# Designing a nanobody against a bacterial molybdenum-binding transcriptional regulator

The target is a bacterial molybdenum-binding transcriptional regulator.

Target sequence: MSKASSKTAQLKPRFRITLHGEIALGPGKVDLLEAIGRTGSISAAAREIGLSYRRAWGMVDTMNQCFKSPLVARSKGGAGGGGAELTVLGQGVIDRYRTMETKALKTVQAEWKSLSKHLNTK

Starting nanobody, numbered sequentially along the chain: QVQLQESGGGLVQAGDSLRLSCAASGRTDSILFMGWFRQAPGKEREFVAGIYDFGGITHYADFVKGRFTISRDNVKNTVYLQMNSLKPEDTAVYYCAALPPDSLSIYSGANAYWGQGTQVTVSS

All structures and binding outcomes here are computer predictions, not measurements.

## F54E

The CDR2 mutation F54E gives a better predicted binder. The backbone hydrogen bond to the target's Arg96 survives, while the phenyl ring's contact with that residue goes. A negative charge may suit the neighborhood of an arginine, although no salt bridge appears. This candidate becomes the baseline.

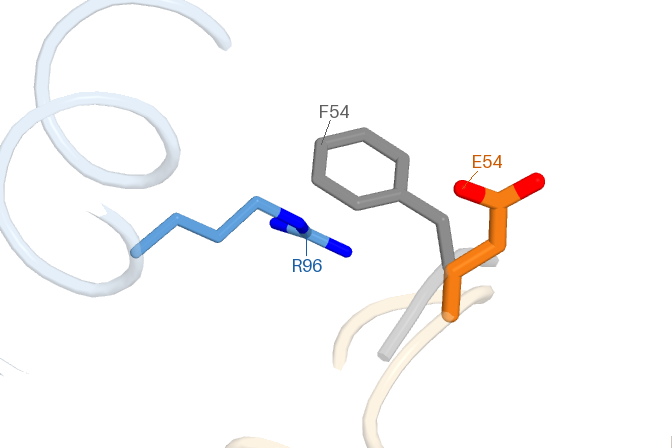
F54E beside Arg96, with the old side chain in gray, the new one in orange and target residues in blue. Dashes in these pictures mark polar contacts in a single prediction; the text follows the consensus of the predictions, so the two can differ.

## Y52W and S105T

Combining Y52W in CDR2 with S105T in CDR3 ranks lower. Tryptophan touches more of the target helix and hydrogen-bonds to its Asp95, but gives up tyrosine's bonds to the Val88 and Gly92 backbone. The binder's Glu54 also loses its bond to Arg96, while Thr105 keeps serine's backbone bond to the target's Leu86. The larger ring may displace CDR2, though either mutation could be responsible.

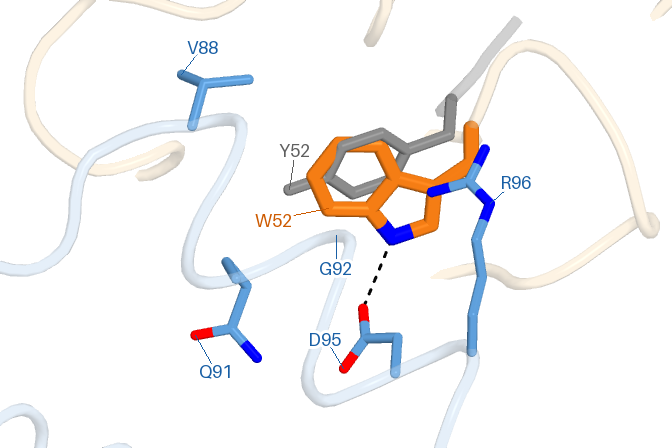
Y52W with target residues Val88, Gln91, Gly92, Asp95 and Arg96.

## S103W

S103W, in CDR3, is predicted to be harmful. Tryptophan keeps serine's backbone hydrogen bond to the target's Val88 but adds no contact, so its bulk apparently earns nothing here.

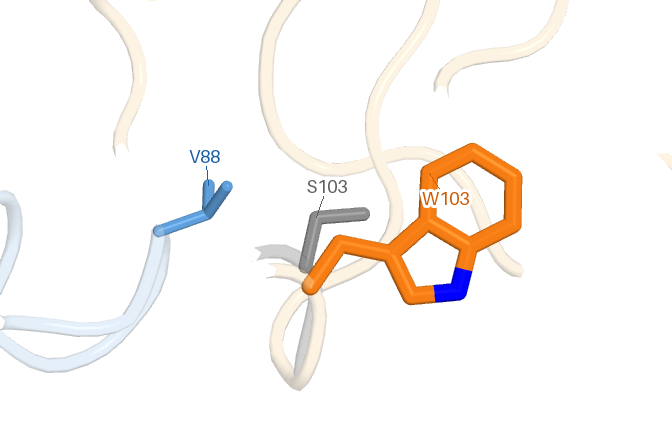
S103W with the target's Val88.

## L99V and L104E

The CDR3 pair L99V and L104E ranks far worse, and the nanobody can no longer be placed reliably. In the baseline, Leu99 touches the target's Val88 and Leu104 its Ala73. Shortening one leucine and charging the other could each undermine a nonpolar contact.

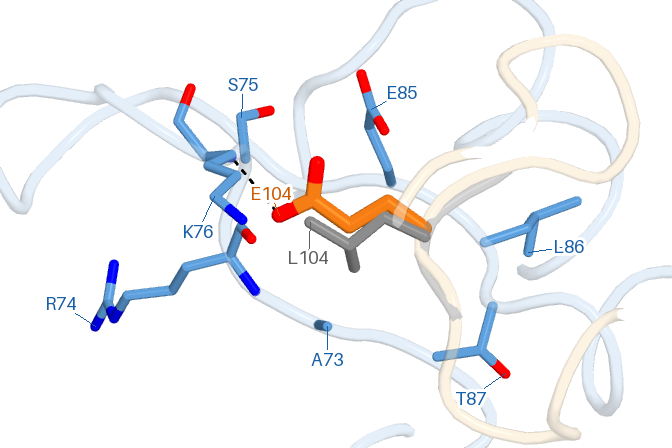
L104E with target residues Ala73, Arg74, Ser75, Lys76, Glu85, Leu86 and Thr87.

## G56D and I57S

With G56D and I57S in CDR2, the candidate is expected to be a stronger binder. Ile57 lay against the target's Asp95 and Arg96; serine stays beside Asp95 and hydrogen-bonds to it. The binder's Tyr52 gains contact with Gln91, while position 56 makes no steady contact before or after. A hydroxyl suits a carboxylate neighbor, but neither mutation can be credited alone. Both join the baseline.

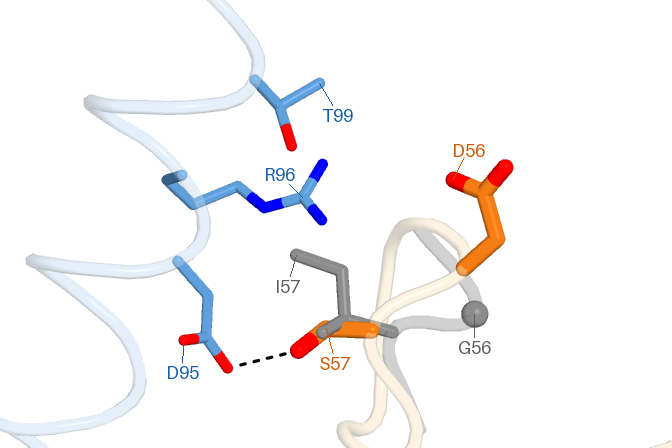
I57S and G56D with target residues Asp95, Arg96 and Thr99.

## P101T and S105I

Together, P101T and S105I in CDR3 make a much poorer predicted binder. Thr101 retains the backbone bonds to the target's Val88 and Leu89 and adds a hydrogen bond to Ser69. Ile105 touches Val88 but loses the backbone bond to Leu86. Even a new salt bridge from the binder's Asp53 to Arg96 does not compensate. Losing the Leu86 bond or proline's rigidity may be the cost.

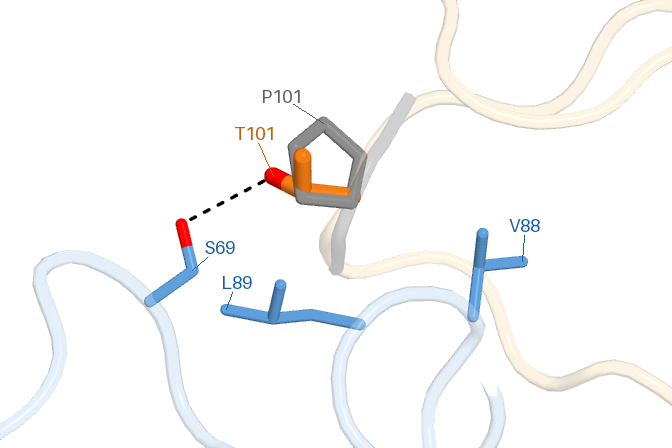
P101T with target residues Ser69, Val88 and Leu89.

## S103I and A112G

The candidate carrying S103I and A112G, both in CDR3, ranks higher. Isoleucine preserves the backbone bond to the target's Val88 and adds nonpolar contact with it. Position 112 has no steady contact in either form. The added packing is a plausible cause, though glycine could act through loop shape. Both mutations are carried forward.

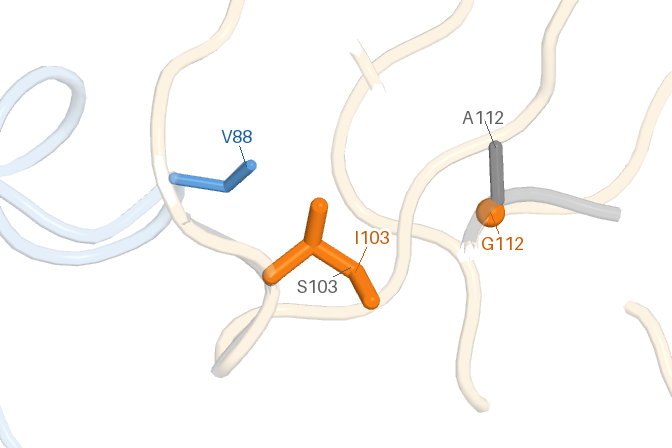
S103I and A112G with the target's Val88.

## I103L

I103L alone ranks far lower. The backbone bond to the target's Val88 remains, but the packing against it disappears. Since leucine and isoleucine are isomers, shape seems to matter more than hydrophobicity: isoleucine branches closer to the backbone.

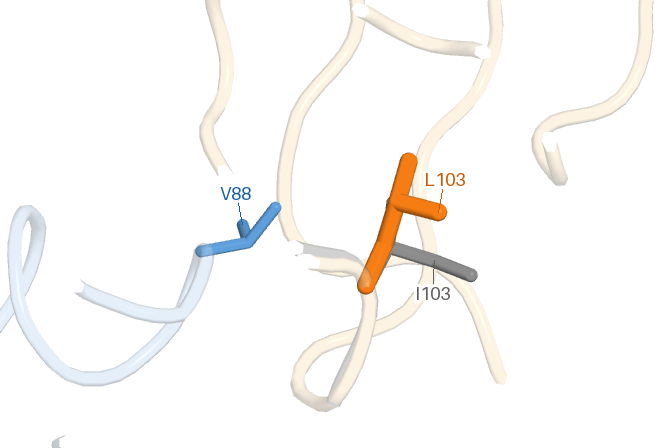
I103L with the target's Val88.

## P101A and L104Y

Introducing P101A and L104Y yields a far poorer predicted binder with no dependable binding geometry. The baseline's Pro101 bonds through its backbone to the target's Val88 and Leu89, and Leu104 rests against Ala73, Ser75 and Thr87. Alanine may loosen the loop, or tyrosine may crowd that surface.

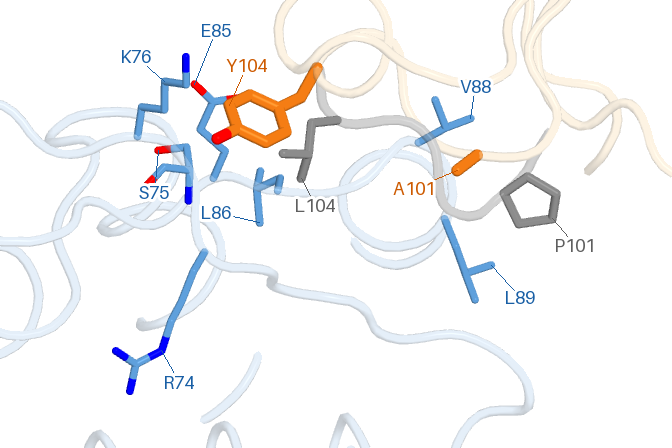
L104Y and P101A, overlaid on the earlier design's pose, with target residues Arg74, Ser75, Lys76, Glu85, Leu86, Val88 and Leu89.

## F33V and D102E

F33V in CDR1 with D102E in CDR3 is predicted to be very harmful. Valine still touches the target's Val88, and glutamate grazes Thr87, as aspartate did, along with Ser69. These contacts do not explain the drop, although the lost phenyl ring might have supported the binder's own loops.

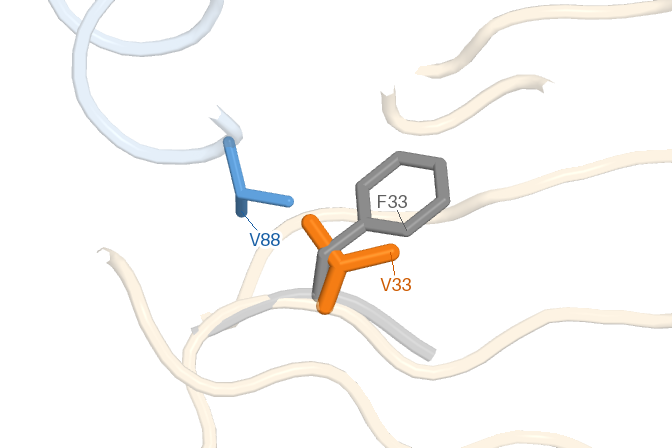
F33V with the target's Val88.

## Y52F and S57I

Pairing Y52F with S57I leaves the ranking about level. Phe52 loses the hydrogen bonds to the target's Val88 and Gly92 backbone and the contact with Val88, but still meets Gln91 and Gly92. Ile57 touches Arg96 as well as Asp95, and the binder's Ile106 picks up Gln91. Either the changes offset each other or neither matters much. The baseline stands.

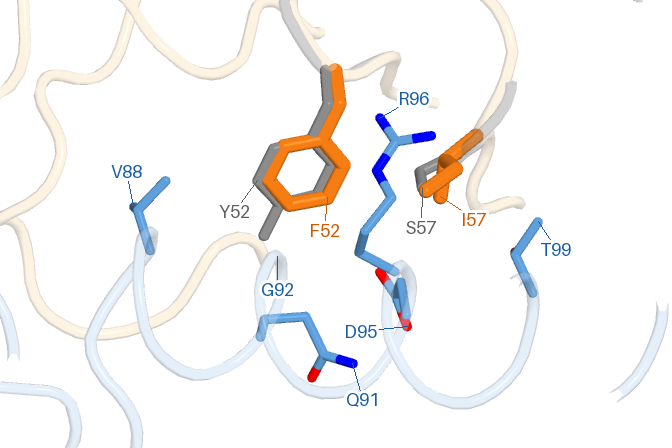
Y52F and S57I with target residues Val88, Gln91, Gly92, Asp95, Arg96 and Thr99.

## I103P

I103P is expected to be a much weaker binder, and its placement becomes uncertain. Proline has no backbone NH to donate and restricts the chain's shape, so it probably disrupts the hydrogen bond that Ile103 makes with the target's Val88.

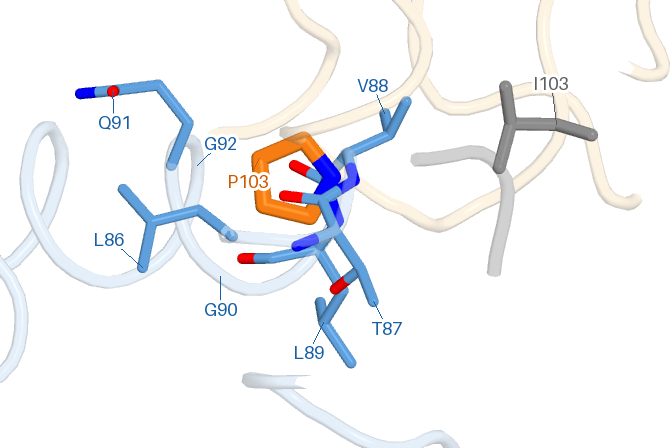
I103P, overlaid on the earlier design's pose, with target residues Leu86 through Gly92.

## H59Q and S105M

The combination of H59Q in CDR2 and S105M in CDR3 ranks far worse, with no trustworthy complex. His59 normally touches the target's Gln91 and hydrogen-bonds to Asp95, while Ser105 pairs with the Leu86 backbone. Glutamine may not reproduce the ring's geometry, or methionine may be too long for its place.

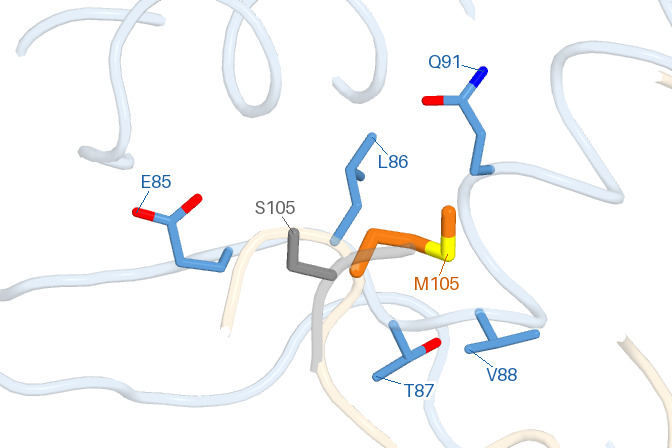
S105M with target residues Glu85, Leu86, Thr87, Val88 and Gln91.

## Y52F and D102S

Y52F with D102S is predicted to be harmless. Phenylalanine again forfeits the hydrogen bonds but keeps contact with the target's Val88, Gln91 and Gly92. Ser102 only skims Thr87, and the binder's Ile106 gains Gln91. The ring at 52 appears to matter more than its hydroxyl. With no clear gain, neither mutation is kept.

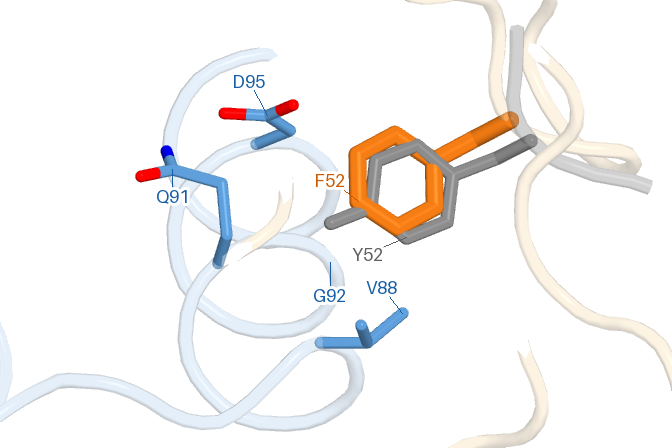
Y52F with target residues Val88, Gln91, Gly92 and Asp95.

## L99M and I103F

L99M and I103F together give a poorer predicted binder. Methionine maintains contact with the target's Val88, whereas Phe103 keeps only the backbone bond. This echoes leucine and tryptophan at 103, though methionine may share the blame.

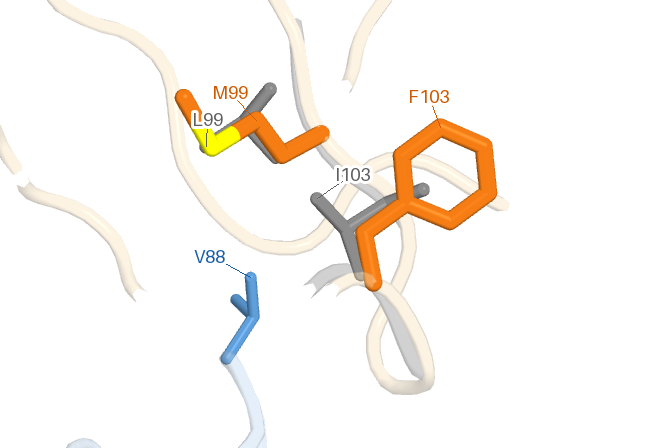
I103F and L99M with the target's Val88.

## G55I and P101Y

The candidate with G55I in CDR2 and P101Y in CDR3 ranks much lower and has no reliable docking position. Gly55 makes no steady target contact but may permit a turn that isoleucine resists. Tyrosine, meanwhile, could disturb the backbone bonds from position 101 to the target's Val88 and Leu89.

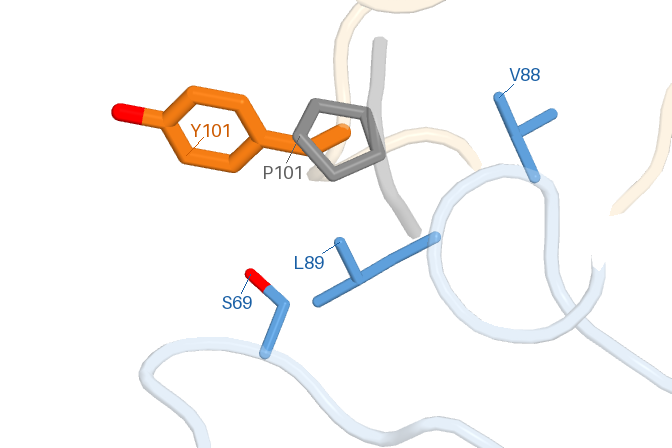
P101Y, overlaid on the earlier design's pose, with target residues Ser69, Val88 and Leu89.

## L32F and L104Q

Adding L32F in CDR1 and L104Q in CDR3 is expected to give a far weaker binder. Phe32 reaches the target's Gly92 in addition to Val88 and Leu89. Gln104 keeps Ala73 but trades Ser75 and Thr87 for Glu85. The binder's Tyr52 moves from Val88 and Gln91 toward Asp95, and its Asp56 meets the target's Lys103, suggesting that the whole interface shifts unfavorably.

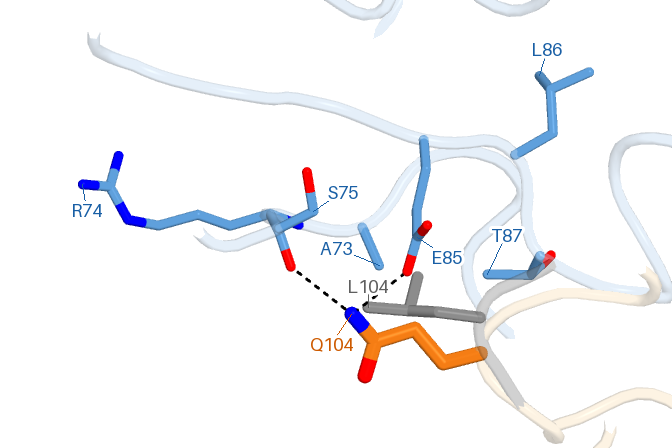
L104Q with target residues Ala73, Arg74, Ser75, Glu85, Leu86 and Thr87.

## D102S

On its own, D102S ranks about the same. Both side chains merely brush the target's Thr87, so the charge seems dispensable. This also supports reading Y52F as neutral in their earlier pairing. The baseline is unchanged.

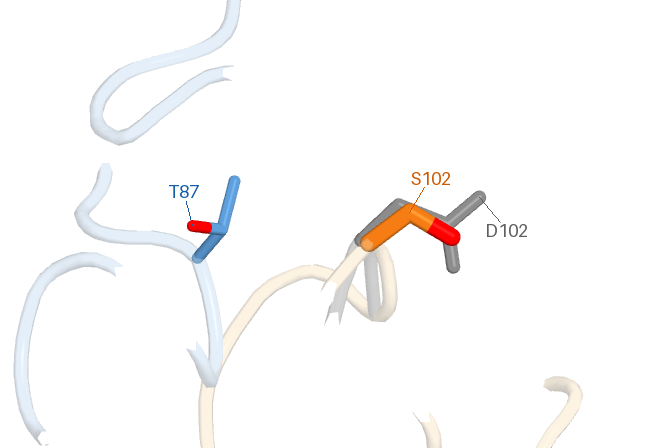
D102S with the target's Thr87.

## The resulting design

The best design carries F54E, G56D, I57S, S103I and A112G. It ranks far higher than the starting nanobody, and its interface is predicted with confidence.

Final sequence: QVQLQESGGGLVQAGDSLRLSCAASGRTDSILFMGWFRQAPGKEREFVAGIYDEGDSTHYADFVKGRFTISRDNVKNTVYLQMNSLKPEDTAVYYCAALPPDILSIYSGANGYWGQGTQVTVSS

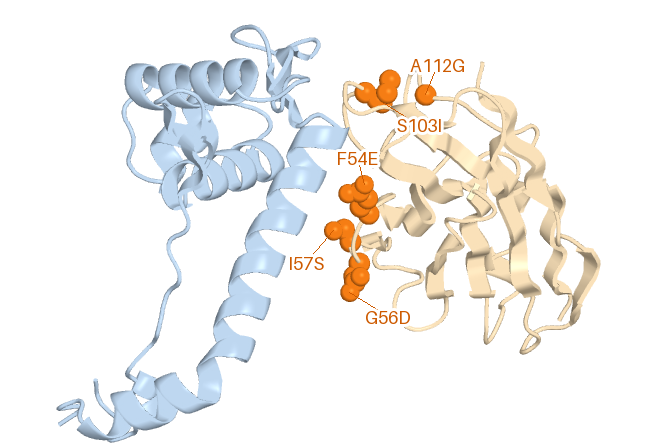
The final complex, with the target in pale blue, the binder in pale orange and side chains that differ from the start as orange spheres.

## What this target wants from a binder

The predictions favor a close nonpolar fit around the target's Val88, supplied by the binder's Leu32, Phe33, Tyr52, Leu99, Ile103 and Ile106. The clearest preference is for isoleucine at 103, where leucine and proline rank far lower and aromatic rings add no packing.

They also favor a CDR3 shaped for backbone hydrogen bonds from Pro101, Ile103 and Ser105 to the target's Leu86, Val88 and Leu89, with Leu104 against the neighboring strand. Every candidate replacing Pro101, Leu104 or Ser105 ranks lower, though each carries a second mutation. Proline, leucine and small serine are therefore the cautious choices.

Along the target helix, the predictions favor tyrosine or phenylalanine at binder position 52, His59 beside Gln91 and Asp95, and glutamate over phenylalanine at 54. Position 57 appears to tolerate serine or isoleucine, and 102 aspartate or serine. They discourage bulkier residues that collect new contacts while disturbing the fit around Val88 or the backbone bonds beside it.